Side-chain swaps in a nanobody against a DUF4367 domain protein

The target was a DUF4367 domain-containing protein from Methanobrevibacter smithii: MINGYEQDYESIINEDSTNLYGDPIHSYTVSFNGEDGSVTISIMTRYSEPFTQEDALDAGSNNQYMTSTVENIGGKTGKLVEDRSLGHSEYSFWYVEDGVEIVIDSDSVDKIEYVISNAN

The starting nanobody, numbered sequentially like the target, was: QVQLQESGGGLVQAGGSLRLSCTVSGRTRSTSYVGWFRQAAGKGREFVAAMNWYNDDTYHTDSVKGRFTISKDSAKNTMYLQMNSLKPEDTAVYYCAHILRISPSSGDLPISNWGQGTQVTVSS

A model of the two together, with the target as the first chain:
Amino acid sequence: MINGYEQDYESIINEDSTNLYGDPIHSYTVSFNGEDGSVTISIMTRYSEPFTQEDALDAGSNNQYMTSTVENIGGKTGKLVEDRSLGHSEYSFWYVEDGVEIVIDSDSVDKIEYVISNAN
Amino acid sequence: QVQLQESGGGLVQAGGSLRLSCTVSGRTRSTSYVGWFRQAAGKGREFVAAMNWYNDDTYHTDSVKGRFTISKDSAKNTMYLQMNSLKPEDTAVYYCAHILRISPSSGDLPISNWGQGTQVTVSS
Repeated sequence: MINGYEQDYESIINEDSTNLYGDPIHSYTVSFNGEDGSVTISIMTRYSEPFTQEDALDAGSNNQYMTSTVENIGGKTGKLVEDRSLGHSEYSFWYVEDGVEIVIDSDSVDKIEYVISNAN
Repeated sequence: QVQLQESGGGLVQAGGSLRLSCTVSGRTRSTSYVGWFRQAAGKGREFVAAMNWYNDDTYHTDSVKGRFTISKDSAKNTMYLQMNSLKPEDTAVYYCAHILRISPSSGDLPISNWGQGTQVTVSS
């Protein structure tokens, strides 16, 4: 539950799959809608071995469309990826907590910080 | 939410070819990575291939590299998976997926929506 946001129950993805390298992953993805837009949270568990902080910090690319930097947001150290492919900035913040990889997608870093600070 | 509709599945003999289509609709705030997963009987969904809709970067799992090609037709809002040199082990339900982000380093790709799937059966 995130104050100021409503969970979009039709957005929920809760399924097993493999990632690019064939690792078996459980993914839970949900969007929350607020007055100023939405935030999407993805929670990924790797069955073969826990995710490490290094997995999250290696996220993203640096090219003409994307900039990625290590940041501390809401007390979590992770990789902030800015994607400009659509002509405006979209952000994802990747971090690991207790072996679980968490990605928060939003059009602003302030919303990502708010979600980290206020999600229960 | 992005909506996804697959078509083009069927029965084909080993060594044959098939082209799958995925029509993409709906509005999204983020980039459009669209990809293919497959699910063989009794197994989980396996990543097959994906592409970035805007910059044309492509990704393939090793087992299909060189045999499967992902492409798009932007005018038709359609992604294709061209499958050549098909093997019985390619038999599966193939799902189109909208992918929020791809990390080339970790390999992770959070998924926001799935299509309903199309059956591909490769007979020996």

All structures and binding effects here were computed rather than measured, and could be mistaken.

The first step, Asp108 to Tyr in the binder's CDR3, was predicted to reduce affinity. The aspartate had hydrogen-bonded to target Asn19 and rested against Met44 and Phe51, close to the like charge of Glu101. With tyrosine, no reliable binding arrangement emerged. The ring may have been too bulky, but there were no new contacts to confirm that.

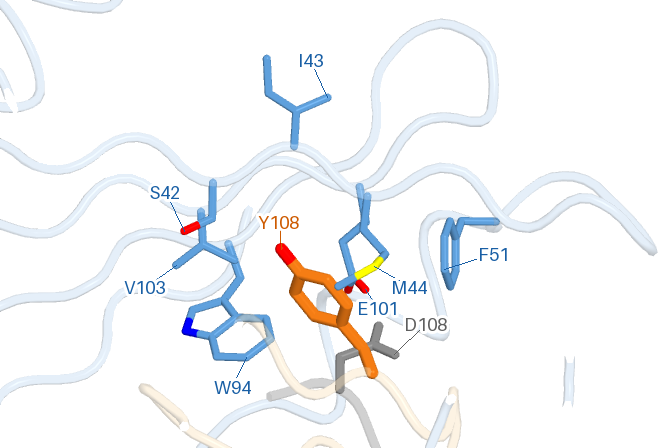
Asp108 to Tyr, with the old side chain gray, the new one orange, and target residues including Met44, Phe51 and Glu101 blue. The close-ups each come from a single predicted structure, whose polar contacts are dashed; the text follows the consensus of the predictions, so the two can differ.

Leu100 to Asn, also in CDR3, seemed to leave predicted affinity lower. Leucine had packed against target Thr40, whereas asparagine only grazed Thr40, Ser42 and Asp105. Polar contacts appeared elsewhere, but others went, including the bond from binder Asp108 to target Asn19. Nonpolar packing probably suited this spot better than a loosely engaged amide, and leucine stayed.

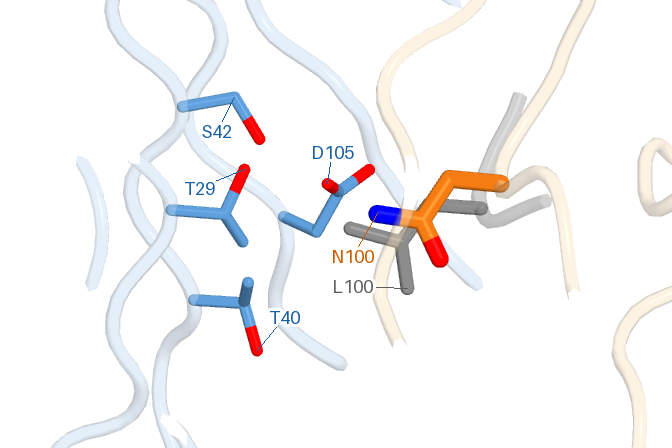
Leu100 to Asn beside target Thr40, Ser42 and Asp105.

With Thr31 to Ser in CDR1, the binder's modelled hold was unchanged. Threonine had packed against target Asp83 and hydrogen-bonded to it, while serine merely brushed Leu86. That bond was apparently worth little, as is common where water can take over. The starting sequence remained the working design.

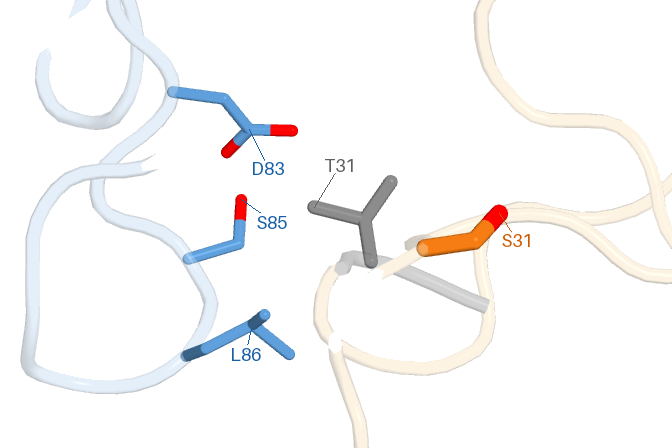
Thr31 to Ser near target Asp83, Ser85 and Leu86.

After Asp108 to Glu, predicted affinity held. The longer side chain kept the hydrogen bond to target Asn19 and added packing against Asn19 and Trp94 to that with Met44 and Phe51. Its negative charge still lay near target Glu101, however, and the swap was not kept.

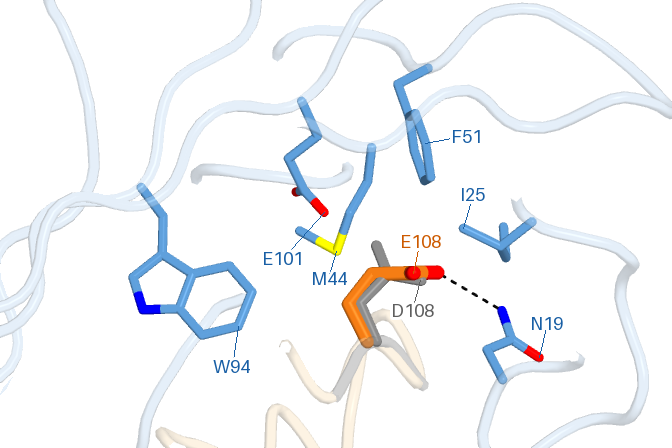
Asp108 to Glu among target Asn19, Met44, Phe51, Trp94 and Glu101.

Ile111 to Leu in CDR3 came out as neutral for computed affinity. Both residues made a backbone hydrogen bond with target Thr29, an interaction that moving a side-chain branch would have little reason to disturb. Isoleucine was retained.

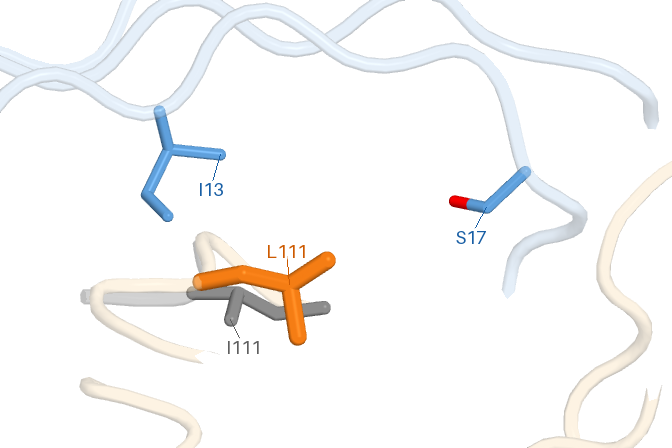
Ile111 to Leu near target Ile13 and Ser17.

Arg101 to Gly in CDR3 appeared to leave predicted affinity higher, and it entered the working design. Arginine had formed a salt bridge with target Asp105 and lain against Ser92 and Trp94; glycine scarcely reached Trp94. Elsewhere, binder Arg27 and Arg29 gained packing on target Leu86, and Arg29 on Asp83, while two CDR2 contacts and the bond from binder Asp108 to target Asn19 went. The contacts alone did not explain the gain. Perhaps glycine's small size or backbone freedom let the loop settle more comfortably.

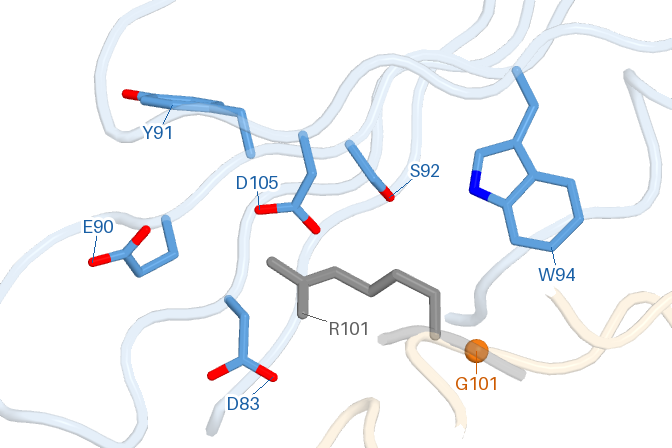
Arg101 to Gly beside target Ser92, Trp94 and Asp105.

With Gly107 to Ser, further along CDR3, the predicted grip loosened. Glycine had made a main-chain hydrogen bond to the backbone of target Leu20. Serine instead bonded to Asn19 and packed against Asn19 and Tyr21, and neighbouring binder Ser106 lost its backbone bond to Asn19. Adding a side chain seemingly upset the close pairing of the two loops, so glycine stayed.

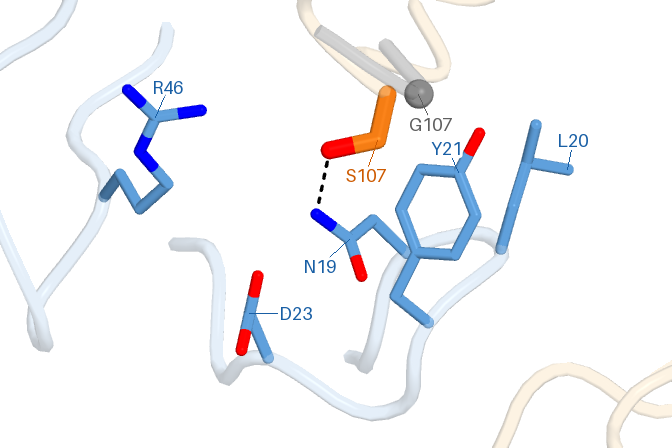
Gly107 to Ser against target Asn19, Leu20 and Tyr21.

As a result of Ser103 to Asn in CDR3, computed affinity increased. Serine had hydrogen-bonded to the backbone of target Asp55 and touched Trp94. Asparagine kept both contacts, added packing on Ala59 and bonded to target Glu101, as binder Ser106 now did too. The longer amide plausibly helped by spanning two polar partners, although contacts also shifted in CDR1, where Tyr33 gained one and Arg29 lost several. The swap was carried forward alongside Gly101.

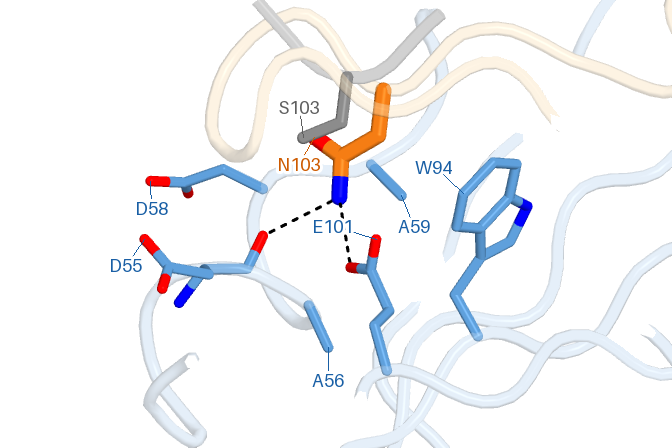
Ser103 to Asn among target Asp55, Ala59, Trp94 and Glu101.

Tyr33 to Asn in CDR1 was predicted to be affinity-neutral. The ring had leaned on target Met66, and the shorter asparagine found no lasting partner. Either that packing mattered little or gains elsewhere, including a salt bridge from binder Arg29 to target Asp105, made up for it. The working design kept tyrosine.

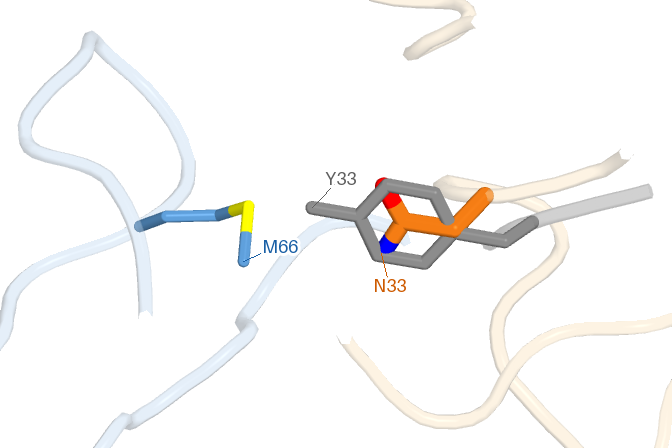
Tyr33 to Asn beside target Met66.

Ser32 to Arg, next door in CDR1, seemed to leave modelled affinity lower. Serine had hydrogen-bonded to target Asp83; arginine formed salt bridges with both Asp83 and Asp105, while binder Tyr33 came off target Met66. Those charge pairs looked attractive, but may not have repaid the cost of ordering a long side chain and stripping away its water. Serine stayed.

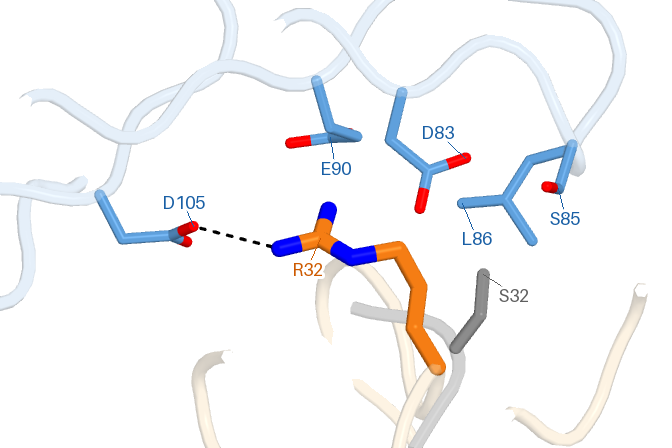
Ser32 to Arg near target Asp83 and Asp105.

With Leu109 to Val in CDR3, the computed hold stayed much the same. Leucine had rested on target Asn19 and Leu20, and the shorter valine hardly reached Leu20. New contacts elsewhere, including a backbone pairing between binder Ile102 and target Gly60, may have compensated. The working design was left as it stood.

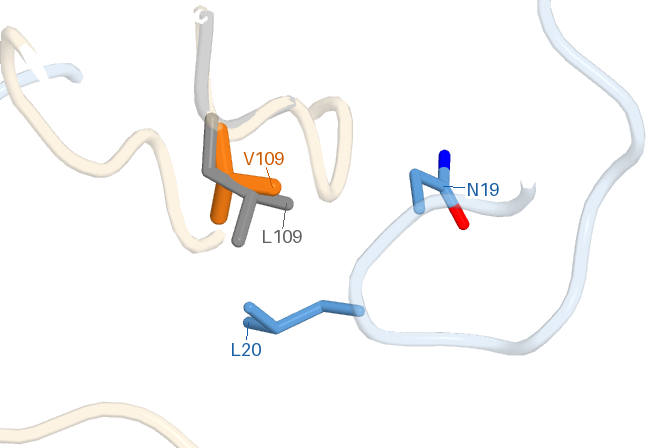
Leu109 to Val beside target Asn19 and Leu20.

Following Ile102 to Val in CDR3, predicted affinity held steady. Both side chains packed against target Leu20, suggesting that the extra carbon was dispensable. Binder Arg29 regained contacts as Tyr33 and Tyr54 each lost one, and the swap was not adopted.

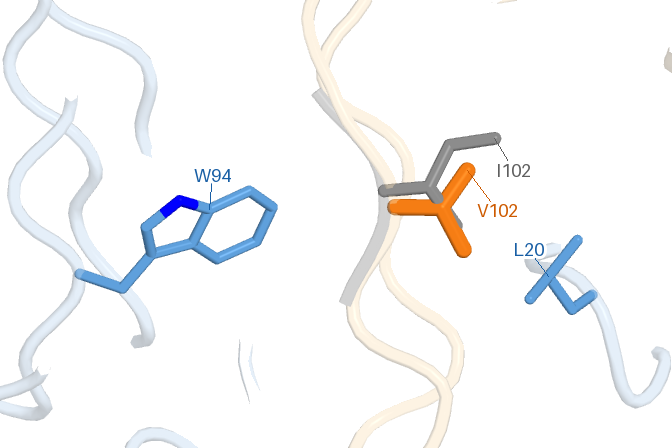
Ile102 to Val near target Leu20 and Trp94.

Asp108 to Thr registered as neutral in the affinity prediction. Threonine kept the packing on target Met44 and Phe51 and traded the hydrogen bond with Asn19 for one with Glu101. It also removed the repulsion between two acids, but this exchange brought no clear net benefit and was not carried forward.

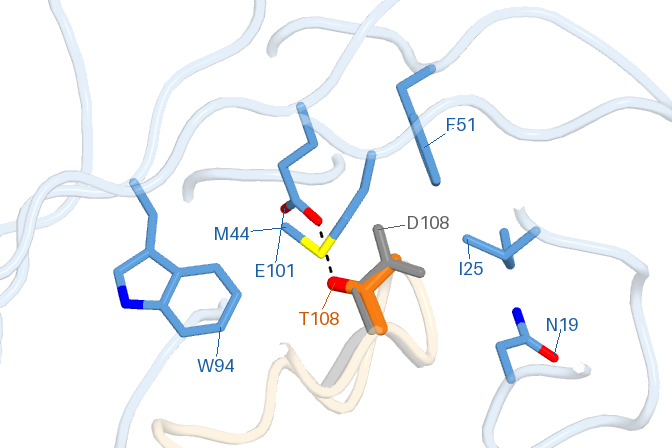
Asp108 to Thr among target Asn19, Met44, Phe51 and Glu101.

Asn113 to Tyr, at the end of CDR3, appeared to leave expected affinity where it was. Both residues only skimmed target Ile13, so the ring found little surface to cover. Binder Leu100 and Ile111 picked up some packing, to no evident effect, and asparagine remained.

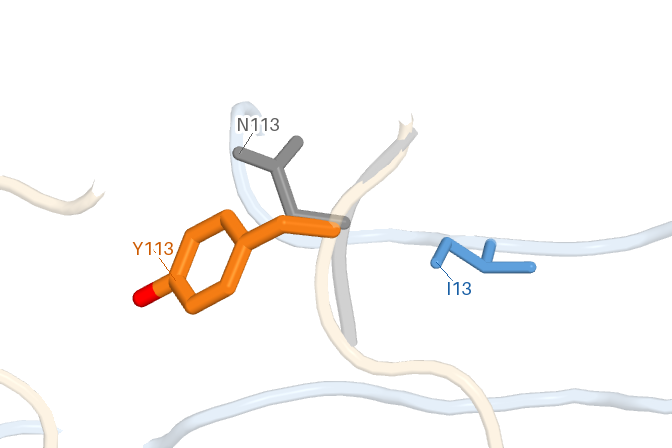
Asn113 to Tyr near target Ile13.

With Thr31 to Ser, Asp108 to Asn and Leu109 to Val made together, the predicted hold tightened, and all three joined the working design. Position 31 was only marginally in contact before and after. Val109 still packed on target Leu20 but no longer on Asn19. Asn108 stayed against target Met44 and Phe51, gave up the bond to Asn19, and offered Glu101 a hydrogen bond in place of a like charge. That was a tempting explanation, since the other two swaps had been neutral singly. But threonine had made the same contacts without a gain, and Asn108 was never tried alone, so the credit belonged to the combination.

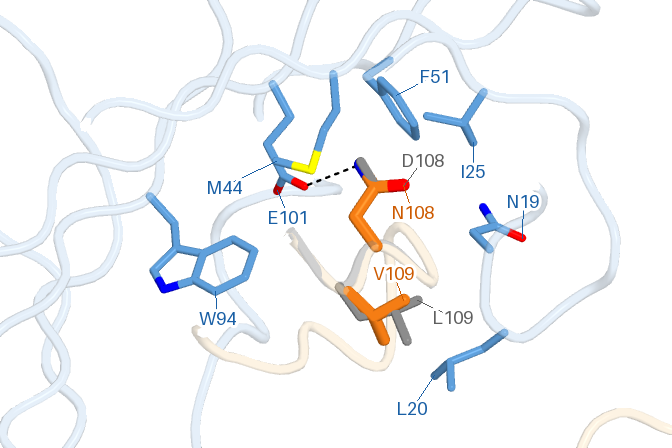
Asp108 to Asn and Leu109 to Val with target Leu20, Met44, Phe51 and Glu101.

As a result of Gly101 to Glu in the binder, computed affinity decreased. Glutamate packed against target Trp94, which glycine had only grazed, but brought a negative charge close to target Asp83. Repulsion probably contributed. Since arginine had also fared worse than glycine, a need for room or flexibility fitted both results better than charge alone. Glycine was kept.

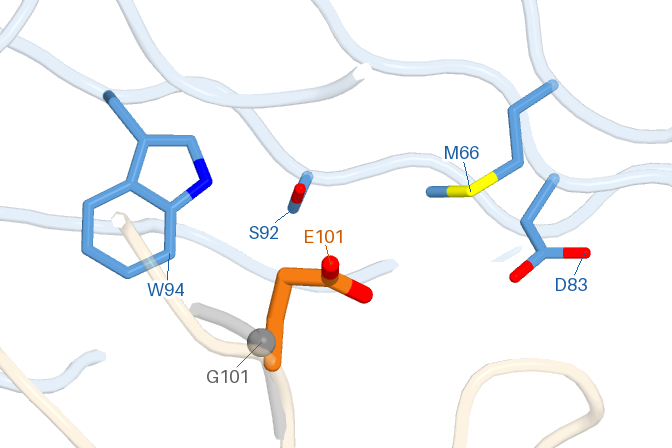
Gly101 to Glu near target Asp83 and Trp94.

Reverting Asn103 to Ser was predicted to be neutral for affinity. Serine still touched target Ala59 and Trp94 but lacked the hydrogen bonds to the Asp55 backbone and Glu101. Asparagine's earlier advantage thus seemed to depend on its surroundings; possibly it mattered less once binder Asn108 also bonded to target Glu101. The working design retained Asn103.

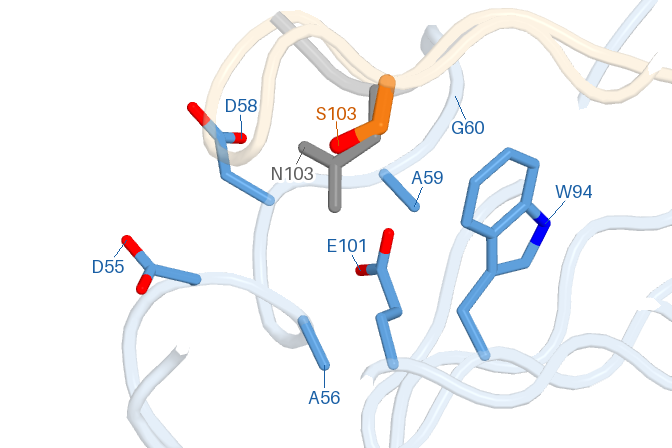
Asn103 to Ser among target Asp55, Ala59, Trp94 and Glu101.

Ser30 to Asp and Tyr33 to Asn in CDR1, together with Ser106 to Gly in CDR3, seemed to leave predicted affinity lower. Asp30 settled against target Leu86, where serine had only brushed Leu86 and Glu90, and Asn33 again lost target Met66. Gly106 kept the backbone bond to target Asn19 but gave up packing on Phe51 and the hydrogen bond to Glu101. Since Tyr33 to Asn had been neutral earlier, the losses at 106 or the new acid near target Glu90 were likelier causes, though neither was isolated. None of the three was kept.

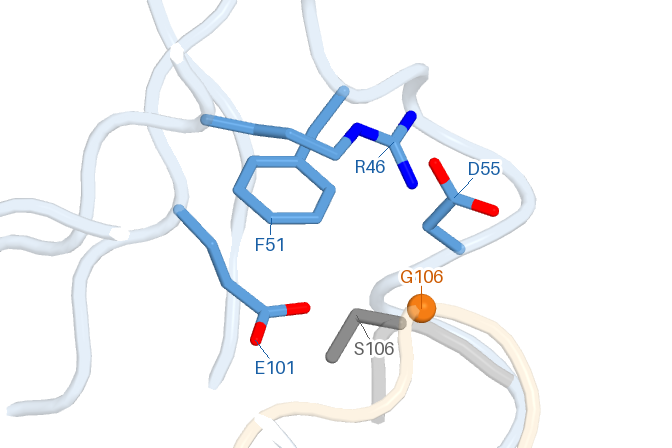
Ser106 to Gly near target Phe51, Asp55 and Glu101.

The best design overall carried Thr31 to Ser, Arg101 to Gly, Ser103 to Asn, Asp108 to Asn and Leu109 to Val. It was predicted to bind far better than the starting nanobody, with a confidently modelled interface. Its sequence was: QVQLQESGGGLVQAGGSLRLSCTVSGRTRSSSYVGWFRQAAGKGREFVAAMNWYNDDTYHTDSVKGRFTISKDSAKNTMYLQMNSLKPEDTAVYYCAHILGINPSSGNVPISNWGQGTQVTVSS

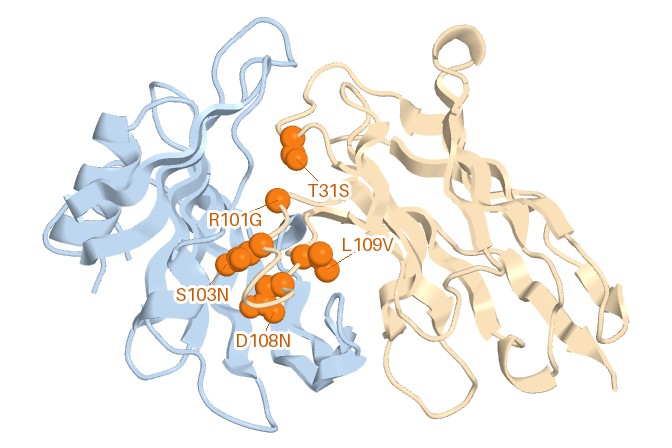
The final complex, with the target pale blue, the binder pale orange and the changed side chains as orange spheres.

The predictions favored an interface carried mainly by CDR3, with backbone hydrogen bonds from binder Ile102, Pro104, Ser106 and Gly107 to target Gly60, Tyr21, Asn19 and Leu20, respectively. They preferred glycine at binder positions 101 and 107 and leucine at 100, and tolerated similar aliphatic residues at 102, 109 and 111. Compact, uncharged hydrogen-bond donors at 103, 106 and 108 suited target Glu101 as a group, though not every bond was needed, and together with binder Pro110 they covered target Met44, Phe51 and Trp94. Support came from binder Ser32 bonding to target Asp83, and from the unvaried binder residues Arg45, Phe47, Tyr54, Tyr59 and Trp114.

On the binder, the predictions argued against tyrosine at 108, asparagine at 100, serine at 107, and long charged side chains at 32 or 101, even where these formed salt bridges. Acidic as this target was, they favored a closely fitting loop over added charge pairs.